# Nanobody design against Rhizobium ClpS

This site on ClpS, the ATP-dependent Clp protease adapter protein from Rhizobium, posed a problem of mixed chemistry. Its largely helical surface set methionines and leucines among acidic and basic side chains, so a binder had to cover nonpolar groups while leaving the charges paired or in water.

Target sequence: MSDNDIALKPKAKVKLKLDKPKLYKVILVNDDYTPRELVIMILKAVFHMSEETGYRVMMTAHKLGSCVVVVCVRDIAETKAKEGIDLAKGMGFPLMFTTEPEE

Starting nanobody (VHH): DVQLVESGGGLVQAGGSLRLSCAASGFRDSAYLDYWGRQAPGKGREWVSGIYNDEGVTAYASSVKGRFTISRDNAKNTLYLQMNNLKPEDTALYYCARILFDDLDYAYWGQGTQVTVSS

Predicted starting complex, target first:
């Protein structure tokens, strides 16, 4: 009787789909203690914003409670959030940045 | 050894002017942010003004905006605070501080210079 003989099997490929890196938001949280100009200075120094963009982000956080600052890969988002927190802390203020997945 | 040394304090009448200096030495070549703070007797520390990226990015506390000007001379590695229209409420020990971006866990502090504004 006819058998299906062993066919040469191709090597199993570990084929990874090229996954896009997961992105994270860095979020400025409003606080009532940090001077507005200092918030803008931190946004310019750490996140490289223009004066105008920094003002809009600061005012959005003030009006709405928070504002997304940047969307990037996790390690960069966490590093930038920590830099903003630590810079504010070094000047004596409790300004907070958080990170969360974009989706 | 890193060092910040303030100078230029003194006694001045209300309405007068002073210019504070803060000489920095011994710091490694790293990005940084400089600021002036002050502490009045029996009160907590108050942030006054900061400068990042030389004279391009500055910020001021609302109580001093329009009267005080922060600046830096990179050739002398010296931070300045020009204080105009001084008020008795400006009486405090003024200190400079530096935060290095490669080690944000620390701020470096000077010992301060006294400013006394008489009415």
């Amino acid at each position: 009787m006819s058998d299906n003989d062993i066919a040469l099997k191709p090597k199993a490929k570990v084929k990874l789909k090229l996954d896009k890196p997961k992105l994270y938001k860095v979020i400025l949280v409003n606080d009532d203690y940090t001077p507005r100009e200092l918030v803008i200075m931190i946004l310019k120094a750490v996140f490289h914003m223009s004066e105008e963009t920094g003002y809009r982000v600061m005012m959005t956080a003030h009006k709405l409670g928070s504002c997304v600052v940047v969307v990037c890969v996790r390690d960069i988002a966490e590093t930038k959030a920590k830099e903003g927190i630590d810079l504010a802390k070094g000047m004596g203020f409790p300004l907070m940045f958080t990170t969360e997945p974009e989706e | 050894d890193v060092q910040l040394v303030e100078s230029g304090g003194g006694l001045v009448q209300a309405g007068g002017s002073l210019r504070l200096s803060c000489a920095a030495s011994g710091f490694r070549d790293s990005a940084y942010l400089d600021y002036w703070g002050r502490q009045a007797p029996g009160k907590g520390r108050e942030w006054v003004s900061g400068i990042y990226n030389d004279e391009g990015v500055t910020a001021y506390a609302s109580s001093v905006k329009g009267r005080f000007t922060i600046s830096r001379d990179n050739a002398k590695n010296t931070l300045y605070l020009q204080m105009n229209n001084l008020k008795p409420e400006d009486t405090a020990l003024y200190y400079c501080a530096r935060i290095l971006f490669d080690d944000l866990d620390y701020a470096y502090w000077g010992q301060g210079t006294q400013v006394t504004v008489s009415s």

All structures and binding effects described here were computed, and only experiments could confirm them. Residues are numbered sequentially along each chain, not by an antibody scheme. Each design was made from, and compared with, the best so far, called the reference, which was initially the starting nanobody.

1. Y52->L + D105->L was predicted to weaken binding. In the reference, Y52 in CDR2 lay against target A45, and D105 in CDR3 formed a salt bridge with target K82 while sitting near the like charge of target D86. The mutant could not be placed reliably, so neither mutation could be singled out.

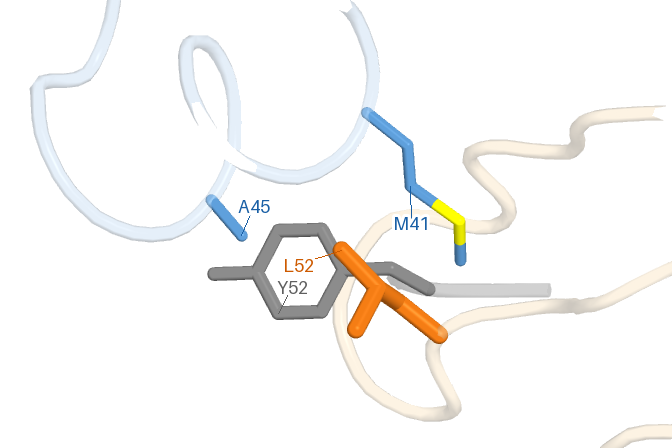
Y52->L is shown with the old side chain in gray, the new one in orange, and target M41 and A45 in blue. These views use one predicted model apiece and draw its polar contacts as dashes; some don't hold up in repeat predictions, and the text doesn't count them.

2. V57->F lowered predicted affinity. The CDR2 valine had rested on target M41 and K44. Phenylalanine offered more nonpolar surface but needed more room, and without a dependable model of the complex, the contacts did not explain the loss.

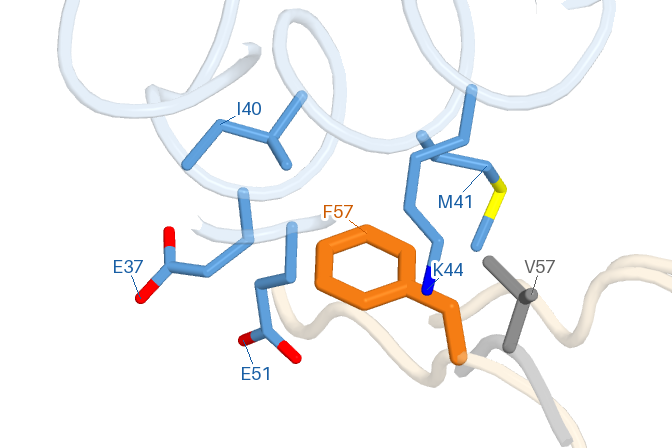
V57->F is shown with target E37, I40, M41, K44 and E51.

3. L104->K was expected to give a weaker binder. This CDR3 leucine had packed against target E83 and D86, where a positive charge might have seemed suitable. No clear binding geometry emerged, but the result suggested that nearby acids alone did not make lysine a substitute for leucine's packing.

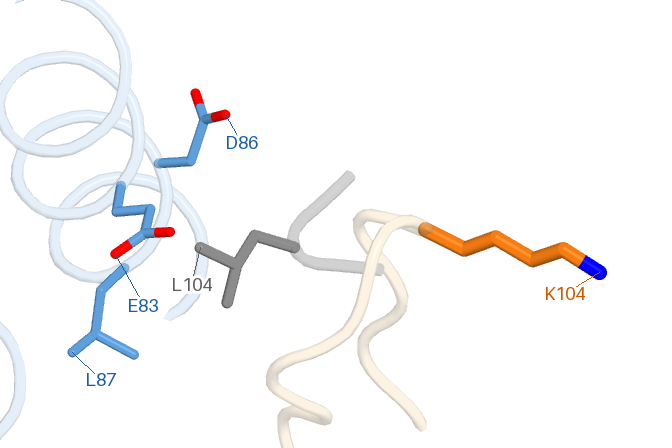
L104->K is overlaid on the reference pose beside target E83, D86 and L87.

4. With Y35->K + A107->Y, predicted affinity decreased. Y35 in CDR1 had hydrogen-bonded to the backbone of target G90 and covered target M91, whereas A107 in CDR3 only grazed that glycine. Replacing a ring with a charge beside methionine was a plausible cost, although the mutant's pose was uncertain and the two effects were not separated.

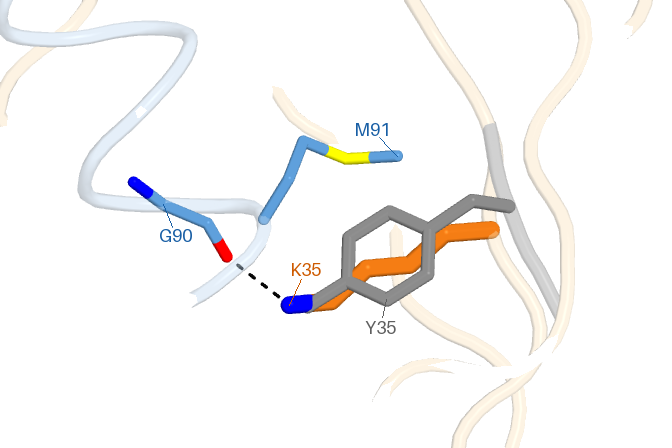
Y35->K is shown beside target G90 and M91.

5. D29->S + Y52->L left predicted affinity about the same. Position 29 in CDR1 made no lasting target contact as either residue. Binder L52 kept the tyrosine's contact with target A45 and also reached M41, so leucine appeared tolerable there, but the reference did not change.

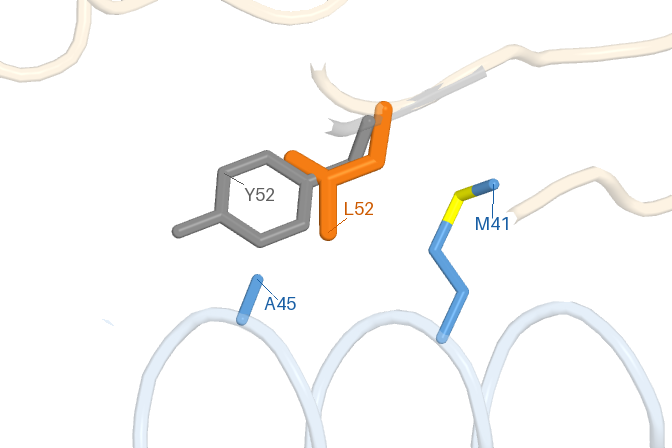
Y52->L appears next to target M41 and A45.

6. The Y35->K + I99->W design was predicted to bind more weakly. It removed the tyrosine's hydrogen bond to target G90 and enlarged a CDR3 residue that had fitted against target L87 and G90. Its placement was unresolved. Both designs containing K35 had now fared poorly, which cast suspicion on the lysine without isolating it.

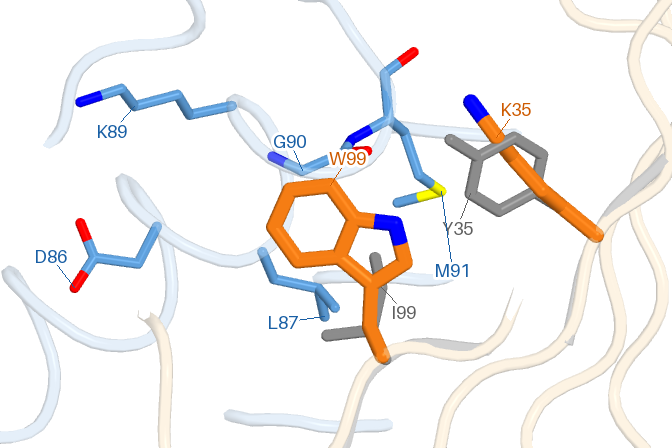
I99->W + Y35->K is overlaid on the reference pose with target D86, L87, K89, G90 and M91.

7. Y52->L + V57->F was predicted to strengthen binding greatly, and this design became the reference. Binder L52 touched target M41 and K44 as well as A45, while F57 extended the valine's contacts with target M41 and K44 to I40 and E51. Neither mutation had helped in its earlier designs, so the pair appeared to cooperate, perhaps because the smaller residue at 52 let the new ring settle against the helix.

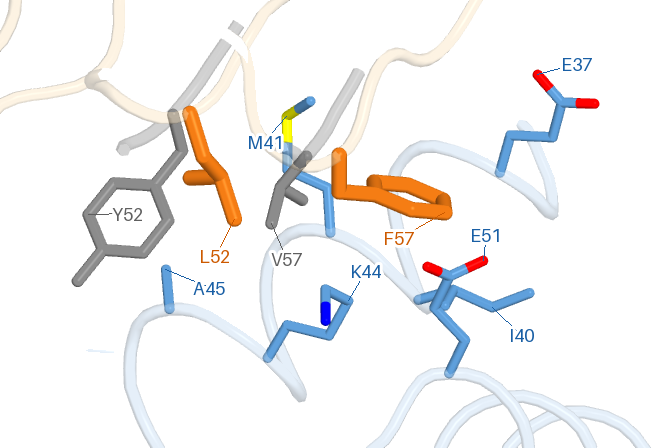
V57->F + Y52->L is shown with target E37, I40, M41, K44, A45 and E51.

8. A31->R + L33->V increased predicted affinity, and both CDR1 mutations were carried forward. Where alanine had made no stable contact, R31 lay against target A45 and hydrogen-bonded to its backbone, as suits a long side chain tipped with donors. V33 retained target L87 and M91 but gave up M41. The new bond was a plausible source of the gain, though valine may have contributed.

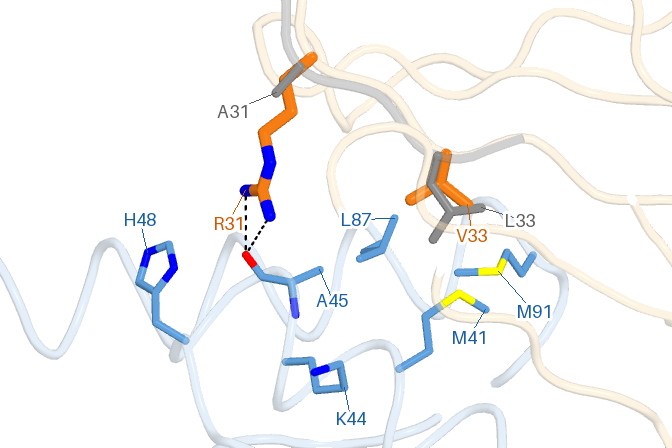
L33->V + A31->R is shown among target M41, K44, A45, H48, L87 and M91.

9. Predicted affinity was lower for R31->K + F101->Y. Lysine lost the hydrogen bond to target A45 and merely brushed H48, while Y101 in CDR3 kept the phenylalanine's contacts with target A45 and L87. Binder L104 also lost target E83, and binder D105 its salt bridge, so the cost could have arisen in either loop.

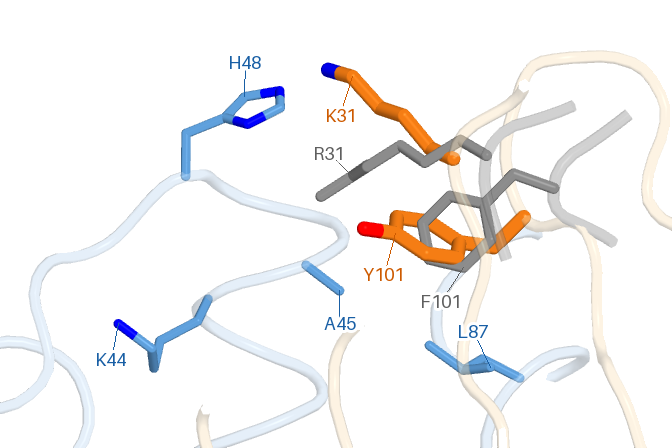
F101->Y + R31->K appears with target K44, A45, H48 and L87.

10. F57->Q + A59->N was expected to produce a much weaker binder. In CDR2, F57 had covered target I40, M41, K44 and E51, and A59 had sat against target E37. No reliable complex was obtained. Polar amides probably suited this packing poorly, although their separate effects were unknown.

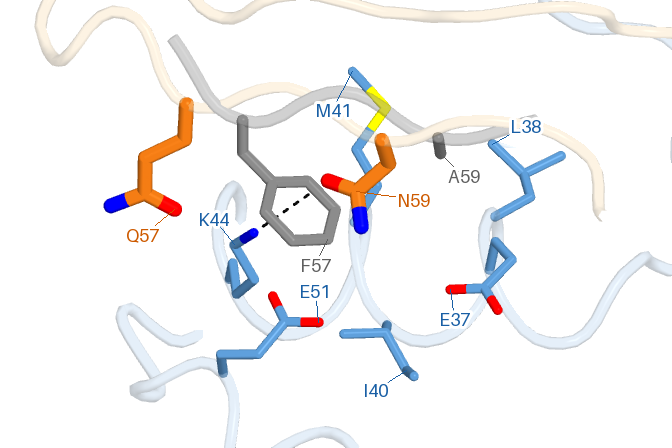
F57->Q + A59->N is shown with target E37, L38, I40, M41, K44 and E51.

11. V33->W + F101->Y sharply decreased predicted affinity. Binder V33 had contacted target L87 and M91, and binder F101 had contacted target A45 and L87. Tryptophan may have been too bulky for a position that accommodated leucine and valine, but there was no trustworthy pose to check, and the tyrosine could also have mattered.

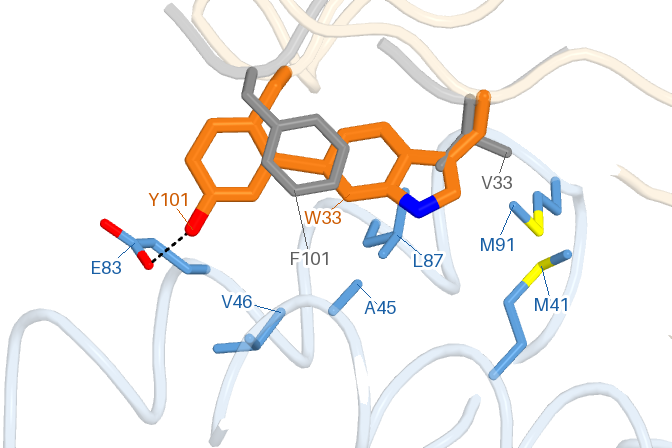
V33->W + F101->Y is drawn with target M41, A45, V46, E83, L87 and M91.

12. The reversion L52->Y made essentially no difference to predicted affinity. Both side chains met target M41 and A45; elsewhere, binder V33 gained target M41 and binder R31 lost its packing on A45. Leucine stayed in the reference, but F57 evidently did not require it in this background, which limited the earlier case for cooperation.

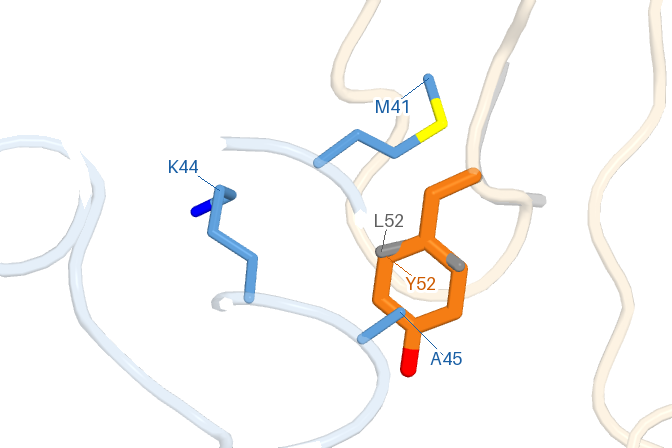
L52->Y is shown beside target M41, K44 and A45.

13. With F101->W, the nanobody was predicted to bind more tightly, making it the new reference. The larger ring kept target A45 and L87 and added V46 and E83, plausibly filling the space between the helices more fully. Binder L52, L104 and D105 gained contacts with target K44, L87 and D86, respectively. The improvement came despite loss of the salt bridge to target K82.

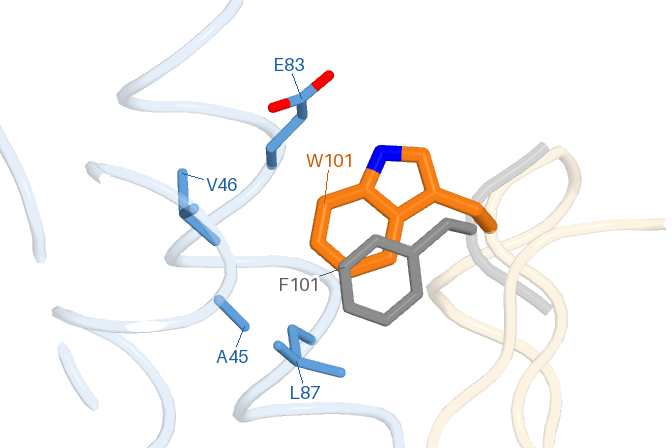
F101->W is shown with target A45, V46, E83 and L87.

14. L104->G was predicted to weaken binding greatly. Leucine had lain across target E83, D86 and L87, whereas glycine held no persistent contact. Binder D105 also left target D86, and target M41 exchanged a contact with binder A59 for one with V33. Lost packing and a more flexible CDR3 were both reasonable explanations.

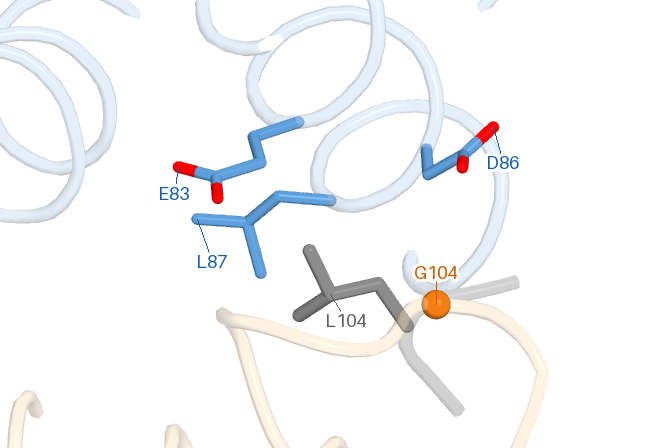
L104->G appears beside target E83, D86 and L87.

15. F57->L gave a lower predicted affinity. Leucine retained only target K44, giving up I40, M41 and E51, and binder L52 and L104 lost contacts too. This single mutation suggested that hydrophobicity alone was insufficient at 57 and that the ring's reach mattered in this background.

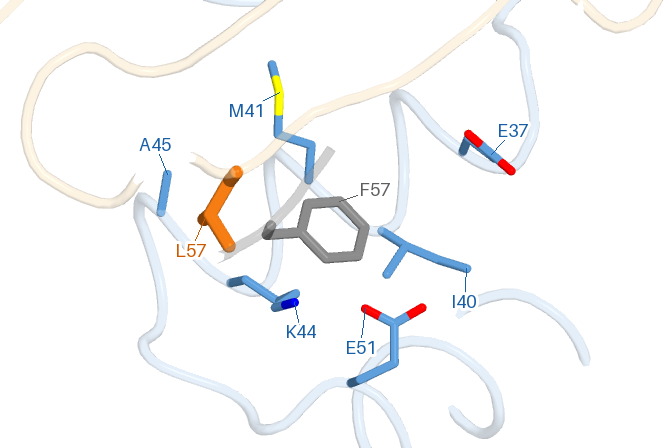
F57->L is drawn with target E37, I40, M41, K44, A45 and E51.

16. The V33->I + Y35->N design was predicted to bind far more weakly. I33 kept the valine's contacts and added target M41, but N35 lost the hydrogen bond to target G90 and scarcely reached M91. Binder L52 and F57 also lost target K44 and I40, respectively. Removing the tyrosine seemed the likelier cause, though it was not tested alone.

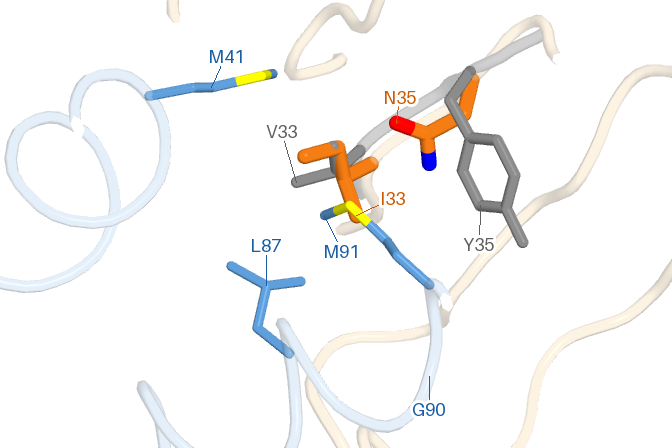
V33->I + Y35->N is shown with target M41, L87, G90 and M91.

17. R31->Y + L104->I reduced predicted affinity. Y31 offered no steady contact in place of the arginine's hydrogen bond to target A45. I104 held target E83 and L87 but not D86. Either loss could have mattered, and new packing of binder Y35 on target G90 did not compensate.

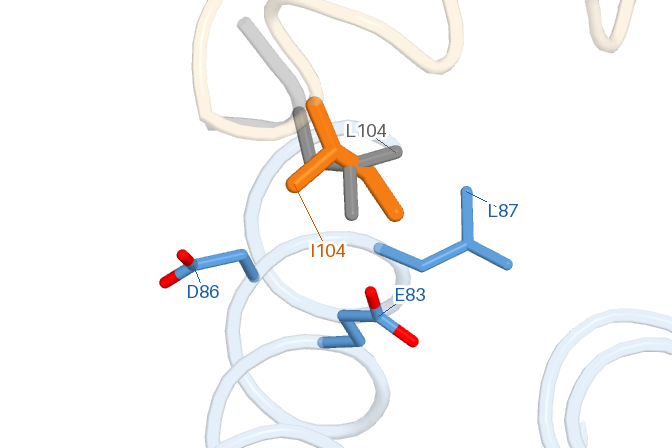
L104->I is shown next to target E83, D86 and L87.

18. For R31->L + L104->F, predicted affinity was much lower. L31 lost the hydrogen bond to target A45. F104 kept the leucine's partners and added target V46, but binder W101 lost that same residue, suggesting that the rings competed for space. Binder L52 and A59 also lost contacts, and the decline could not be assigned to one mutation.

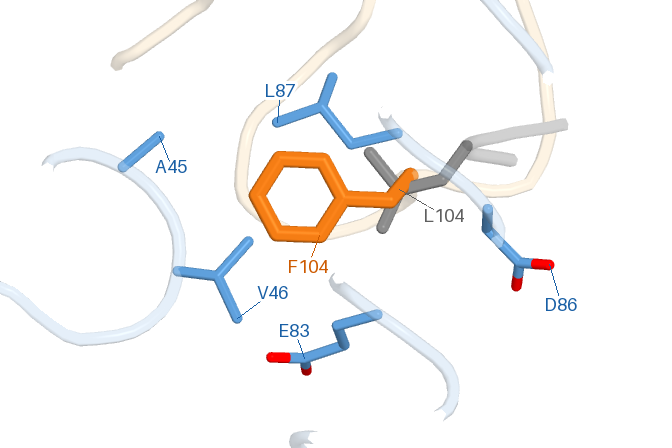
L104->F appears with target A45, V46, E83, D86 and L87.

19. W101->L + D105->T was predicted to bind about as tightly as the reference, which was retained. L101 kept target A45 and L87 but lost V46 and E83. T105 made no consistent contact and removed the negative charge near target D86. Relief of that repulsion may have offset the reduced packing, though neither mutation was tried alone.

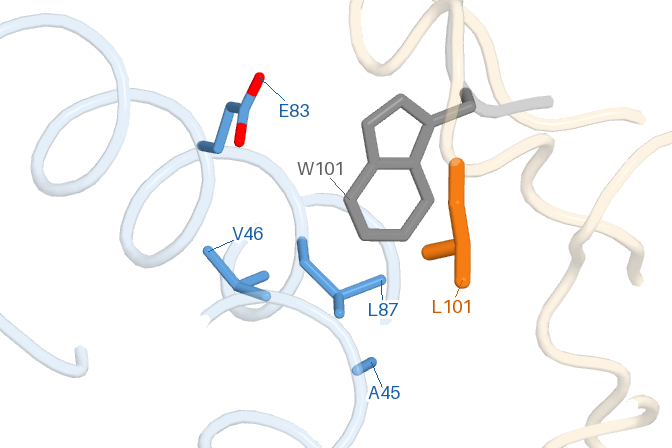
W101->L is shown with target A45, V46, E83 and L87.

The best design overall was design 13, carrying A31->R + L33->V + Y52->L + V57->F + F101->W. It was expected to be a much stronger binder than the starting nanobody, and its interface was modelled with confidence.

Final sequence: DVQLVESGGGLVQAGGSLRLSCAASGFRDSRYVDYWGRQAPGKGREWVSGILNDEGFTAYASSVKGRFTISRDNAKNTLYLQMNNLKPEDTALYYCARILWDDLDYAYWGQGTQVTVSS

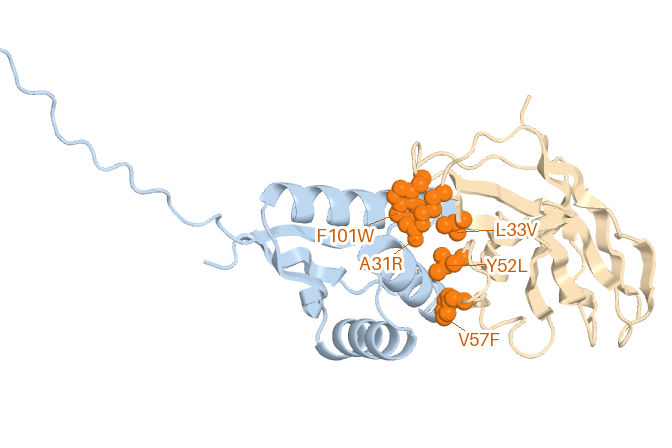
The final complex is shown with the target in pale blue, the binder in pale orange, and side chains that differ from the start as orange spheres.

The predictions favored broad nonpolar coverage of target M41, A45, L87 and M91, supported by hydrogen bonds to the target backbone. On the binder, this meant phenylalanine at 57, tryptophan over phenylalanine at 101, leucine at 104 and a modest aliphatic residue at 33, with R31 and Y35 bonding to target A45 and G90. Position 52 accepted leucine or tyrosine once R31 and V33 were present, and the salt bridge from D105 appeared dispensable. Binder I99 lay on target L87, G90 and M91. In the framework, W47 covered target P35, L38, M91 and F93, and Y60 and K65 engaged target E37, although these positions were never varied.

The predictions argued against shrinking binder F57 or putting glycine or lysine at 104. On the less direct evidence of paired mutations, they also disfavored replacing R31 or Y35, placing amides at 57 and 59, and introducing tryptophan at 33 or 99.